User: The target is a DUF3630 family protein from Acinetobacter: MKIIYEDERFYIETHHEIQIDNIEEQNIDFWLLTVNGKTFSGSAFTLANIQYLMIKDNRAGESAFGPYFWSADMLVLKEMTIECLVSTIENILNDESLDIGRIFTQVPNYS
The starting binder is a 70-residue minibinder: MRLSKAQRAIVLRVIYELIDAYEAGNIDEAKEELLAGLSPEEQAAARYFFERYLRTGYIDRKDIEQYMRR

In silico complex, binder last:
Amino acid sequence: MKIIYEDERFYIETHHEIQIDNIEEQNIDFWLLTVNGKTFSGSAFTLANIQYLMIKDNRAGESAFGPYFWSADMLVLKEMTIECLVSTIENILNDESLDIGRIFTQVPNYS
Amino acid sequence: MRLSKAQRAIVLRVIYELIDAYEAGNIDEAKEELLAGLSPEEQAAARYFFERYLRTGYIDRKDIEQYMRR
């Protein structure tokens, strides 16, 4: 994992860094690690990326011939940038009406 | 056998950690430690997708989630 953002509240890990080339083709699986030692699984998309994926899946006959799109732990960003991802996570963490464990799956501690 | 939501989250994390260890050249040292905290069913899923990654060079979270739900 690579740390793409870190401060005193949380940090975000990904397997791959966000790349500038082919931004429409990028969806990013990430892990959010909070100061209280919890880890959450997330997946970030944009509307352009979802459209790209649905067209690709339809051509390949995937996702039941393409009538729907879904992903676990889904977050749809306006832009695929670290700034947009961080701003979104900050808003979720600061909003007392939201429960991050209902948006993202908490990864249980193991060994 | 189906894995629970919590089990799927653990297995997904471990798969990515196995890939990171492989790409870093540490897989021989790291593999059994990364798997040791998993149940037999979880280990089987993690090994299956890690070996699939070794053959294909890519990983798809949707396929992993679907496999572990069924």
Where do they meet?

Advisor: Binder helices 1 and 4 face target strands carrying E13, D29, W31 and S41 to F45, along with loops around H15, W70 and P108. All structures and effects here are computed predictions, judged at the interface rather than measured. Each mutant is compared with the working design, the best so far, and succeeds it only if it does better.

User: Binder I10, in helix 1, rests against target P108 and Y110. What's the likely effect of I10->E?

Advisor: Likely a loss in binding. The mutant has no reliable predicted placement, perhaps because a charged carboxylate is costly to bury against proline and tyrosine rings.

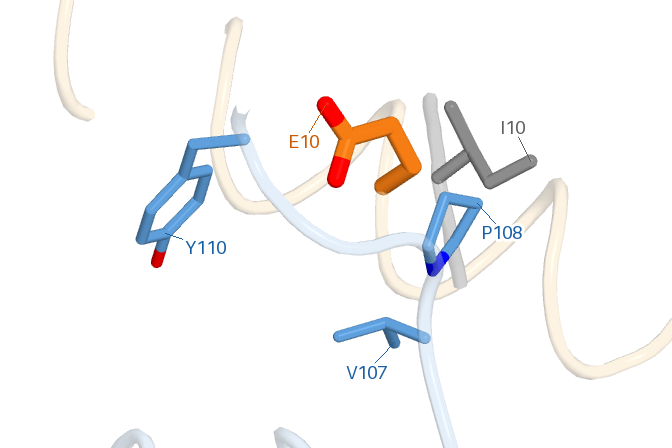
I10->E near target V107, P108 and Y110, with the old side chain gray, the new one orange and target residues blue. Each close-up shows one of several predicted models, with close polar atoms joined by dashes; some don't hold up in repeat predictions, and the text doesn't count them.

User: Binder R61, in helix 4, forms salt bridges with target D29 and D73 and hydrogen bonds with S41 and the G42 backbone. Is I10->W + R61->L predicted to bind more tightly?

Advisor: No; predicted binding is weaker, and the docking is uncertain. Leucine cannot make arginine's polar bonds and tryptophan may be too bulky, but either could be responsible.

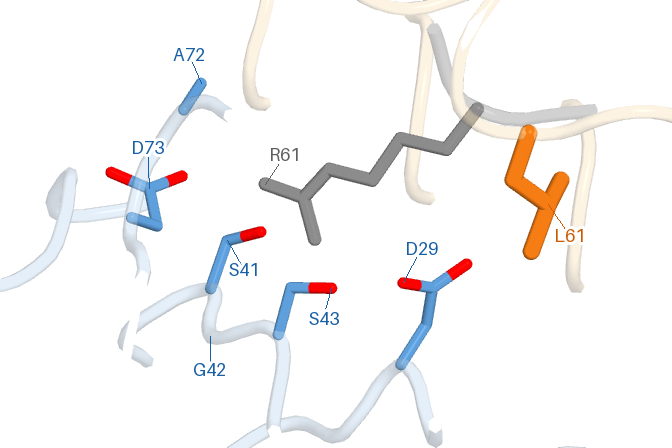
R61->L laid onto the earlier pose, near target D29, S41, G42 and D73.

User: Binder A9, in helix 1, sits against target T105 and V107. Is A9->Q likely to strengthen binding?

Advisor: No, it probably weakens it. No dependable pose emerges. A spot that suits alanine's methyl group may have little room for a long polar side chain.

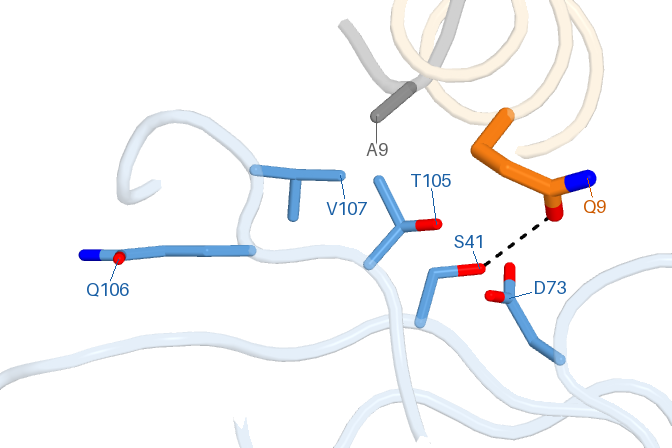
A9->Q near target T105, Q106 and V107.

User: Binder E17 hydrogen-bonds to target Y110, beside I10's contact, and binder K62 forms a salt bridge with target D57. Is predicted binding worse or better with I10->L + E17->D + K62->Q?

Advisor: Better, and this becomes the working design. L10 lies against target V107 and P108, while D17 only grazes target M1 and Y110, and Q62 brushes target F69 and W70. Leucine may fit well enough to offset the lost polar bonds, though no replacement is tested alone.

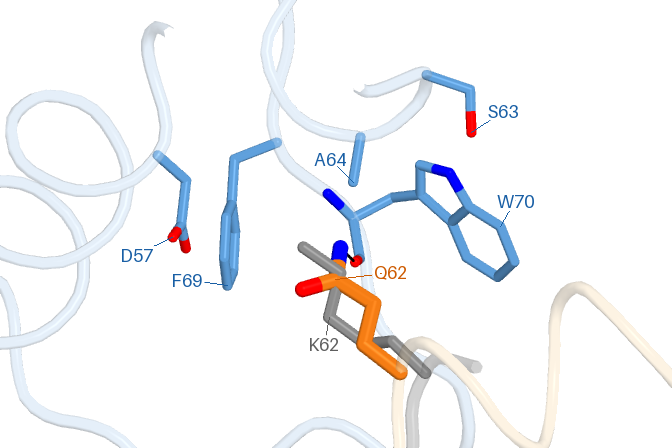
K62->Q near target D57, F69 and W70.

User: Binder I59, in a loop, has no lasting target contact. What's the likely effect of I59->V?

Advisor: Likely no real change, so I59 stays. Valine also makes no lasting contact, so trimming a carbon here seems to matter little.

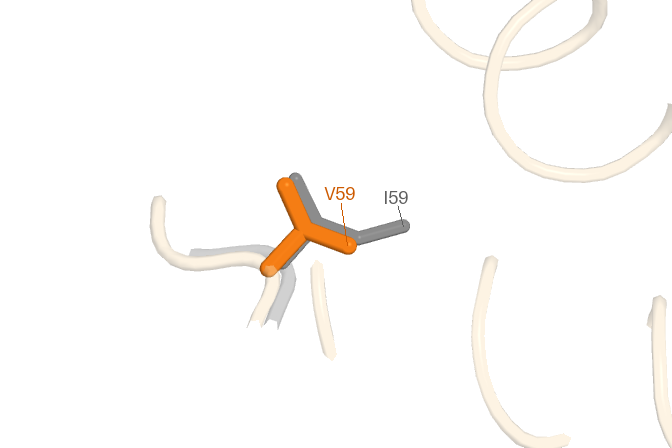
I59->V, with no target residue close enough to draw.

User: Binder I15, in helix 1, makes no consistent target contact, and Q66, in helix 4, skims target W70. Is I15->V + Q66->R predicted to bind more tightly?

Advisor: Yes, tighter binding is predicted, and both carry forward. V15 stays off the target, and R66 only brushes target E62 and W70. Binder E65 settles against target W70 and A72, and binder R61 trades its bond to the target's G42 backbone for one to A72. Positive charge near target E62 may help, but the replacements' shares are unknown.

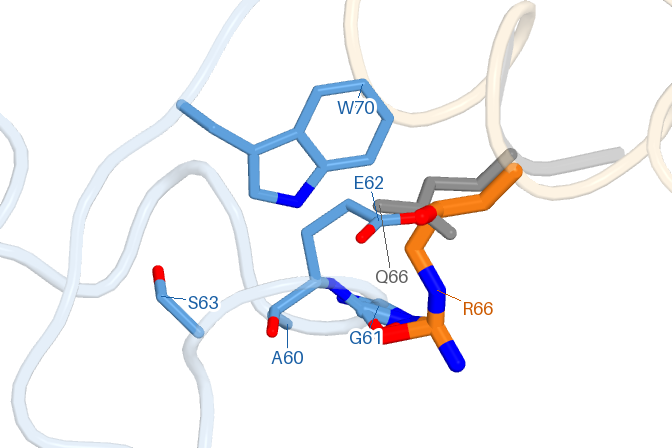
Q66->R near target E62, S63 and W70.

User: In helix 1, binder A6 touches target P108 and I19 touches target H15, while binder E65 lies along target W70 and A72. Is A6->F + I19->P + E65->K likely to strengthen binding?

Advisor: No, it probably weakens it greatly, and the binder cannot be placed reliably. Proline lacks the backbone NH a helix needs, making it a plausible cause, though the added ring and reversed charge are not ruled out.

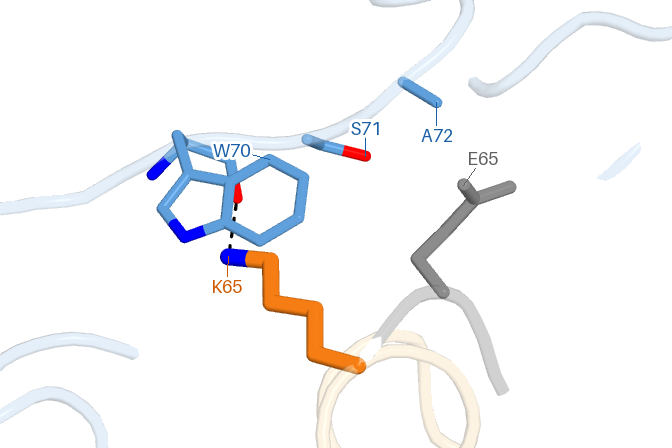
E65->K near target W70, S71 and A72.

User: With binder A6 still against target P108, is predicted binding worse or better with A6->Y?

Advisor: Much better, giving a new working design. Y6 spans target T105 and P108, and the pose shifts. Binder K5 moves from target T105 to A72, binder L12 reaches target D29, and binder Y16 reaches target H16, while binder A9 leaves T105. The ring probably covers surface that alanine leaves open. This also suggests that an aromatic here is not what hurts the previous mutant.

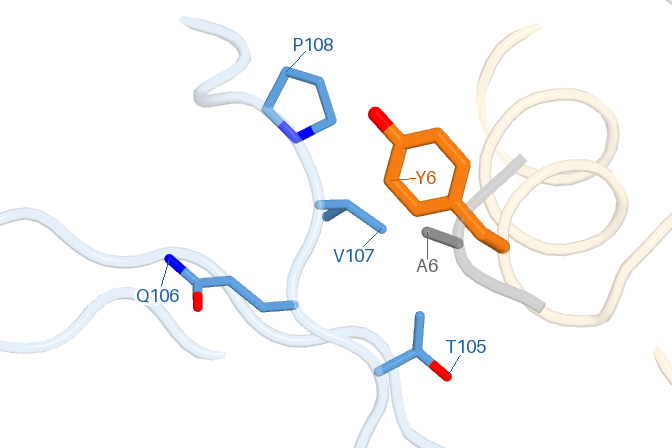
A6->Y near target T105, V107 and P108.

User: Binder R13, in helix 1, now lies against target M1, W31 and Y110 and forms a salt bridge with target E13. Binder I59's backbone hydrogen-bonds to target H16. What's the likely effect of R13->Q + I59->T?

Advisor: Likely a large loss in binding, with no trustworthy pose. Glutamine lacks the charge and reach to pair with the target glutamate beside those rings, though threonine could also unsettle the binder loop.

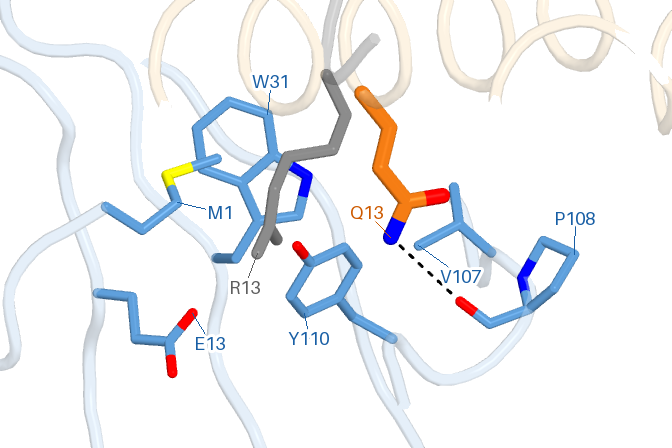
R13->Q near target M1, E13, W31 and Y110.

User: Binder R69, in helix 4, rests on target W70 and hydrogen-bonds to its backbone. Is R69->Y predicted to bind more tightly?

Advisor: No; binding is expected to be weaker. Y69 keeps the W70 contact without the hydrogen bond, and binder R66 and R70 lose hold of target E62. Binder E65 gains contact with target W70 and A72, but that apparently cannot make up for the polar losses.

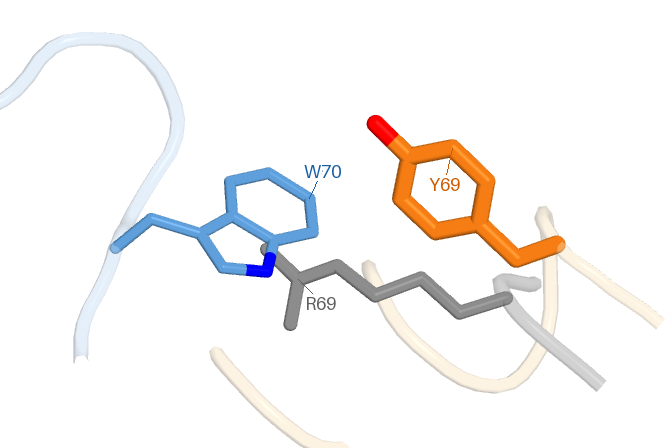
R69->Y beside target W70, with the old binder laid onto the new pose.

User: Binder D20, in helix 1, hydrogen-bonds to target H15 and the M1 backbone. Is D20->H likely to strengthen binding?

Advisor: No, it probably weakens it sharply. H20 merely grazes those residues, and binder Y16, Y58 and I59 lose target H16, despite new contacts elsewhere. A short carboxylate seems to anchor this end of the helix in a way the ring cannot.

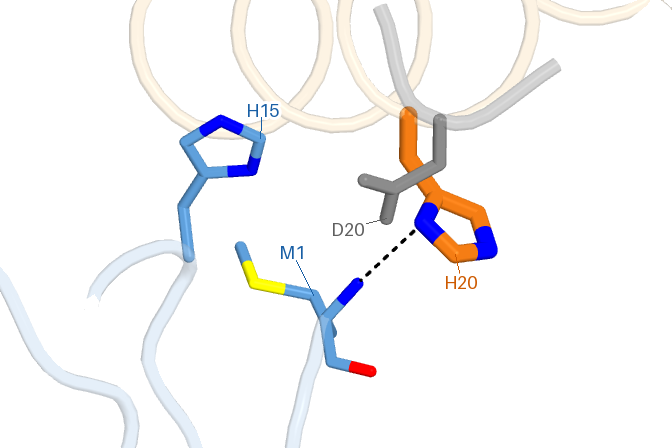
D20->H near target M1 and H15.

User: Binder L12, in helix 1, contacts target D29 and W31. In the binder loop, Y58 leans on target H16, and D60 hydrogen-bonds to target N27 while sitting near the like-charged D29. Is predicted binding worse or better with L12->H + Y58->Q + D60->N?

Advisor: Much worse. H12 keeps leucine's partners and adds a hydrogen bond to target D29, but Q58 leaves the target and N60 loses the N27 bond. Those losses may outweigh the new bond and the relief of repulsion, though no single replacement can be blamed.

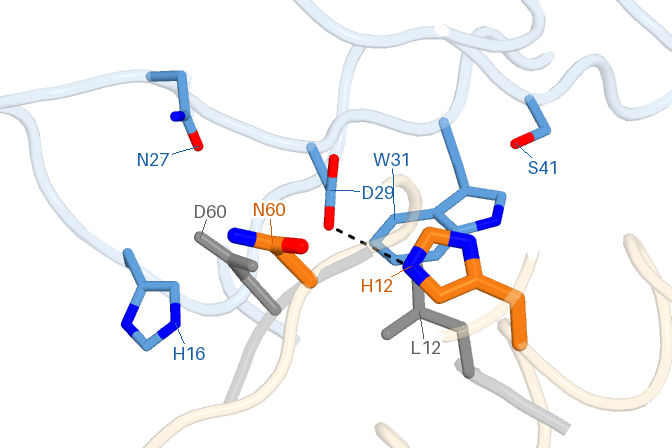
L12->H + D60->N near target N27, D29 and W31.

User: In this working design, binder I59 has its backbone bond to target H16. What's the likely effect of I59->V here?

Advisor: Likely a gain in binding, and V59 is kept. It only skims target H16, while binder R66 gains contact with target D57 and binder Q62 leaves target F69. The contacts do not clearly explain the gain. Since the same replacement is neutral earlier, its effect seems to depend on the surrounding design.

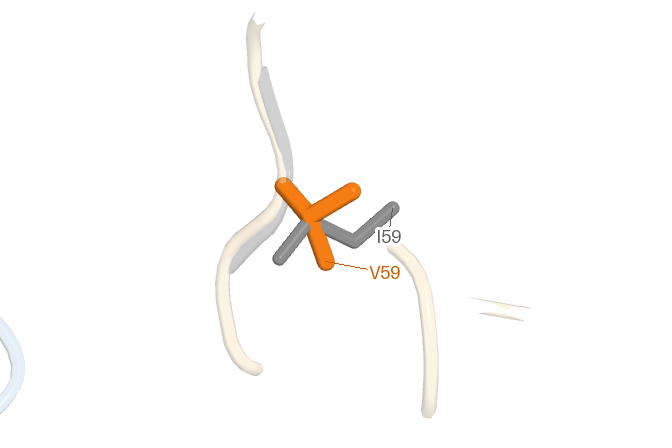
I59->V, with no target residue near enough to show.

User: Binder Y16, in helix 1, nestles among target M1, H15, H16, D29 and W31 and hydrogen-bonds to D29. Binder K5 touches target A72, and binder R69 holds target W70. Is K5->E + Y16->F + R69->K predicted to bind more tightly?

Advisor: No; predicted binding is far weaker, with no convincing pose. Phenylalanine lacks the hydroxyl for target D29, glutamate brings negative charge toward target D73, and lysine may not reproduce arginine's hold. Any of these could contribute.

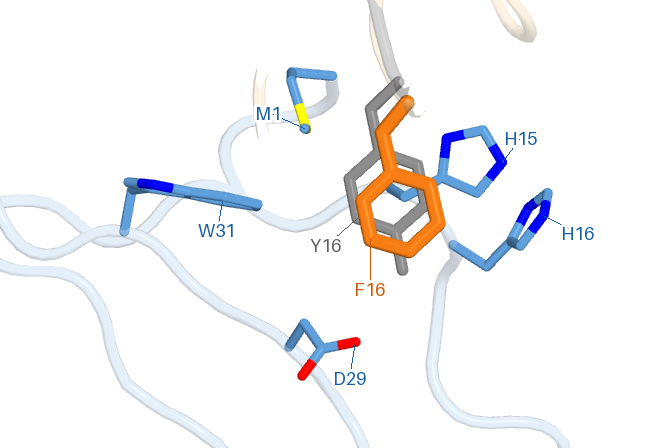
Y16->F near target M1, H15, H16, D29 and W31.

User: Binder D17 lightly touches target M1, and binder Y58 leans on target H16. Is D17->S + Y58->S likely to strengthen binding?

Advisor: No, it probably weakens it. S17 grazes target Y110 and S58 loses contact. Binder R13 turns toward target V107 and P108, giving up its salt bridge with target E13. Losing either that bridge or the ring against H16 could explain the decline.

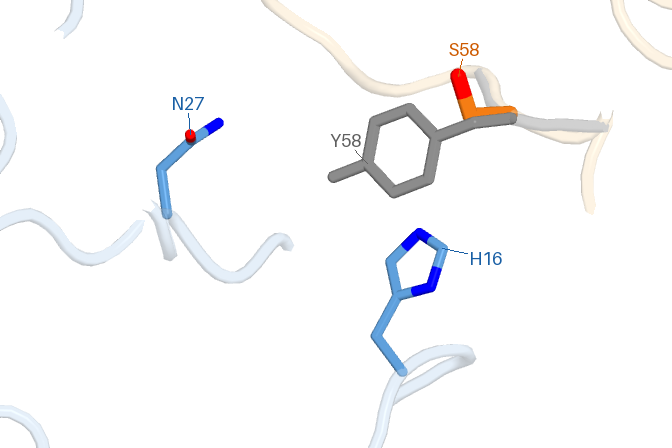
Y58->S near target H16 and N27.

User: Binder K5, in helix 1, touches target A72. Is predicted binding worse or better with K5->R?

Advisor: Neither; it is about unchanged, so K5 stays. R5 keeps that contact, adds a salt bridge with target D73, and hydrogen-bonds to target T105 and the I103 backbone. The extra bonds bring no clear benefit, perhaps because they only replace bonds to water.

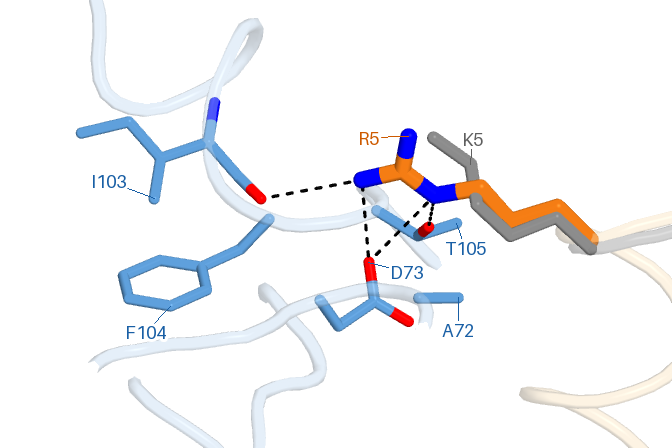
K5->R near target A72, D73, I103 and T105.

User: Binder D20 bonds to target M1 and H15, and binder E65 now hydrogen-bonds to the target's A72 backbone. What's the likely effect of D20->F + E65->V?

Advisor: Likely a large loss in binding. F20 just brushes target M1 and V65 rests on target W70, with neither side chain able to hydrogen-bond. Binder Y6 also loses target T105, and binder Y58 loses target H16. The result echoes D20->H, though valine may share the blame.

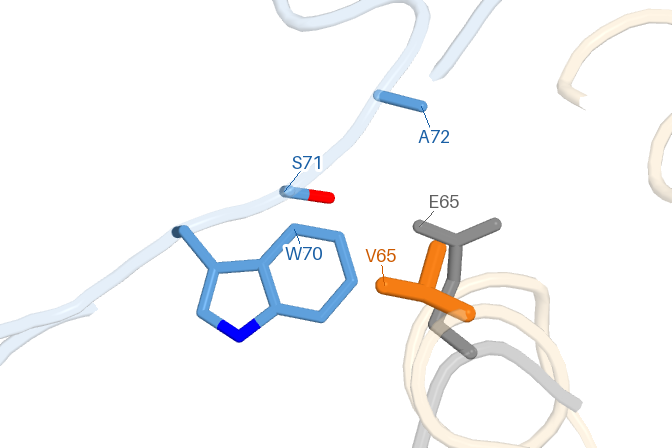
E65->V near target W70, S71 and A72.

User: Binder Y16 sits among target M1, H15, H16 and W31, bonded to D29. Is Y16->W predicted to bind more tightly?

Advisor: No; modelled binding is far weaker. W16 keeps most of those neighbours but loses target H16 and the D29 hydrogen bond, and binder R61 loses its salt bridge with D29. The larger ring, lacking a hydroxyl, probably disrupts the network around that aspartate.

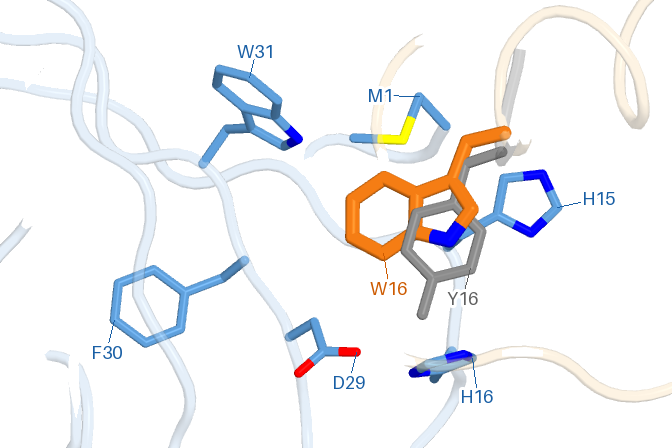
Y16->W near target M1, H15, H16, D29 and W31.

User: Binder R13 pairs with target E13, binder D20 bonds to target M1 and H15, and binder R61 links target D29, D73 and S41 to S43. Is R13->K + D20->E + R61->V likely to strengthen binding?

Advisor: No, it probably weakens it severely, leaving the pose unresolved. Valine cannot supply arginine's polar network. Lysine and glutamate preserve charge but alter shape and reach, so they may contribute too.

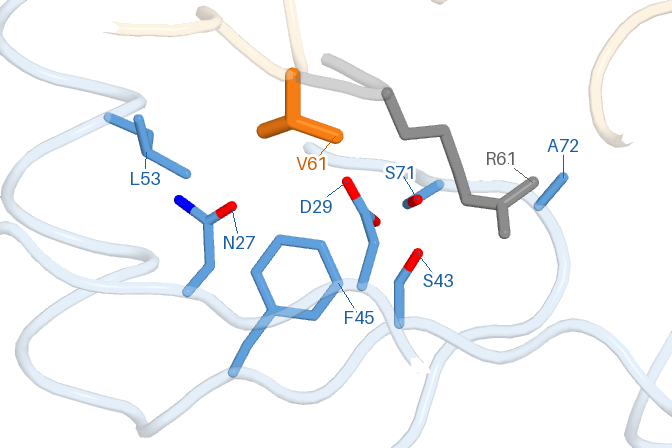
R61->V near target D29, S43, F45 and A72.

User: Which design is best overall?

Advisor: The one carrying A6->Y + I10->L + I15->V + E17->D + I59->V + K62->Q + Q66->R. It has a confident modelled interface and far better predicted binding than the start: MRLSKYQRALVLRVVYDLIDAYEAGNIDEAKEELLAGLSPEEQAAARYFFERYLRTGYVDRQDIERYMRR

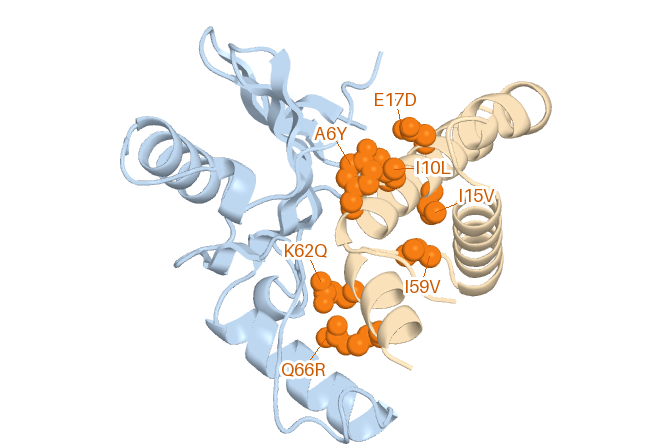
The final complex, with the target pale blue, the binder pale orange and side chains that differ from the start as orange spheres.

User: What does this target want from a binder?

Advisor: Along binder helix 1, the predictions favor tyrosine at 6 over target T105 and P108, a small residue at 9, and an aliphatic one at 10 against target V107 and P108. They favor Y16 bonded to target D29, and D20 bonded to target M1 and H15.

Arginines appear to suit the target's acidic and aromatic spots: binder R13 at E13 and W31, R61 between D29 and D73, R66 near D57 and E62, and R69 at W70. In the binder loop, the predictions favor Y58 against target H16, followed by valine. The evidence for binder positions 13, 58, 61 and 66 comes only from combined replacements.

The predictions argue against an acid at binder position 10, glutamine at 9, tryptophan at 16, rings at 20 or 69, and probably proline within helix 1. They reward a close fit and intact hydrogen-bond networks more consistently than extra polar contacts.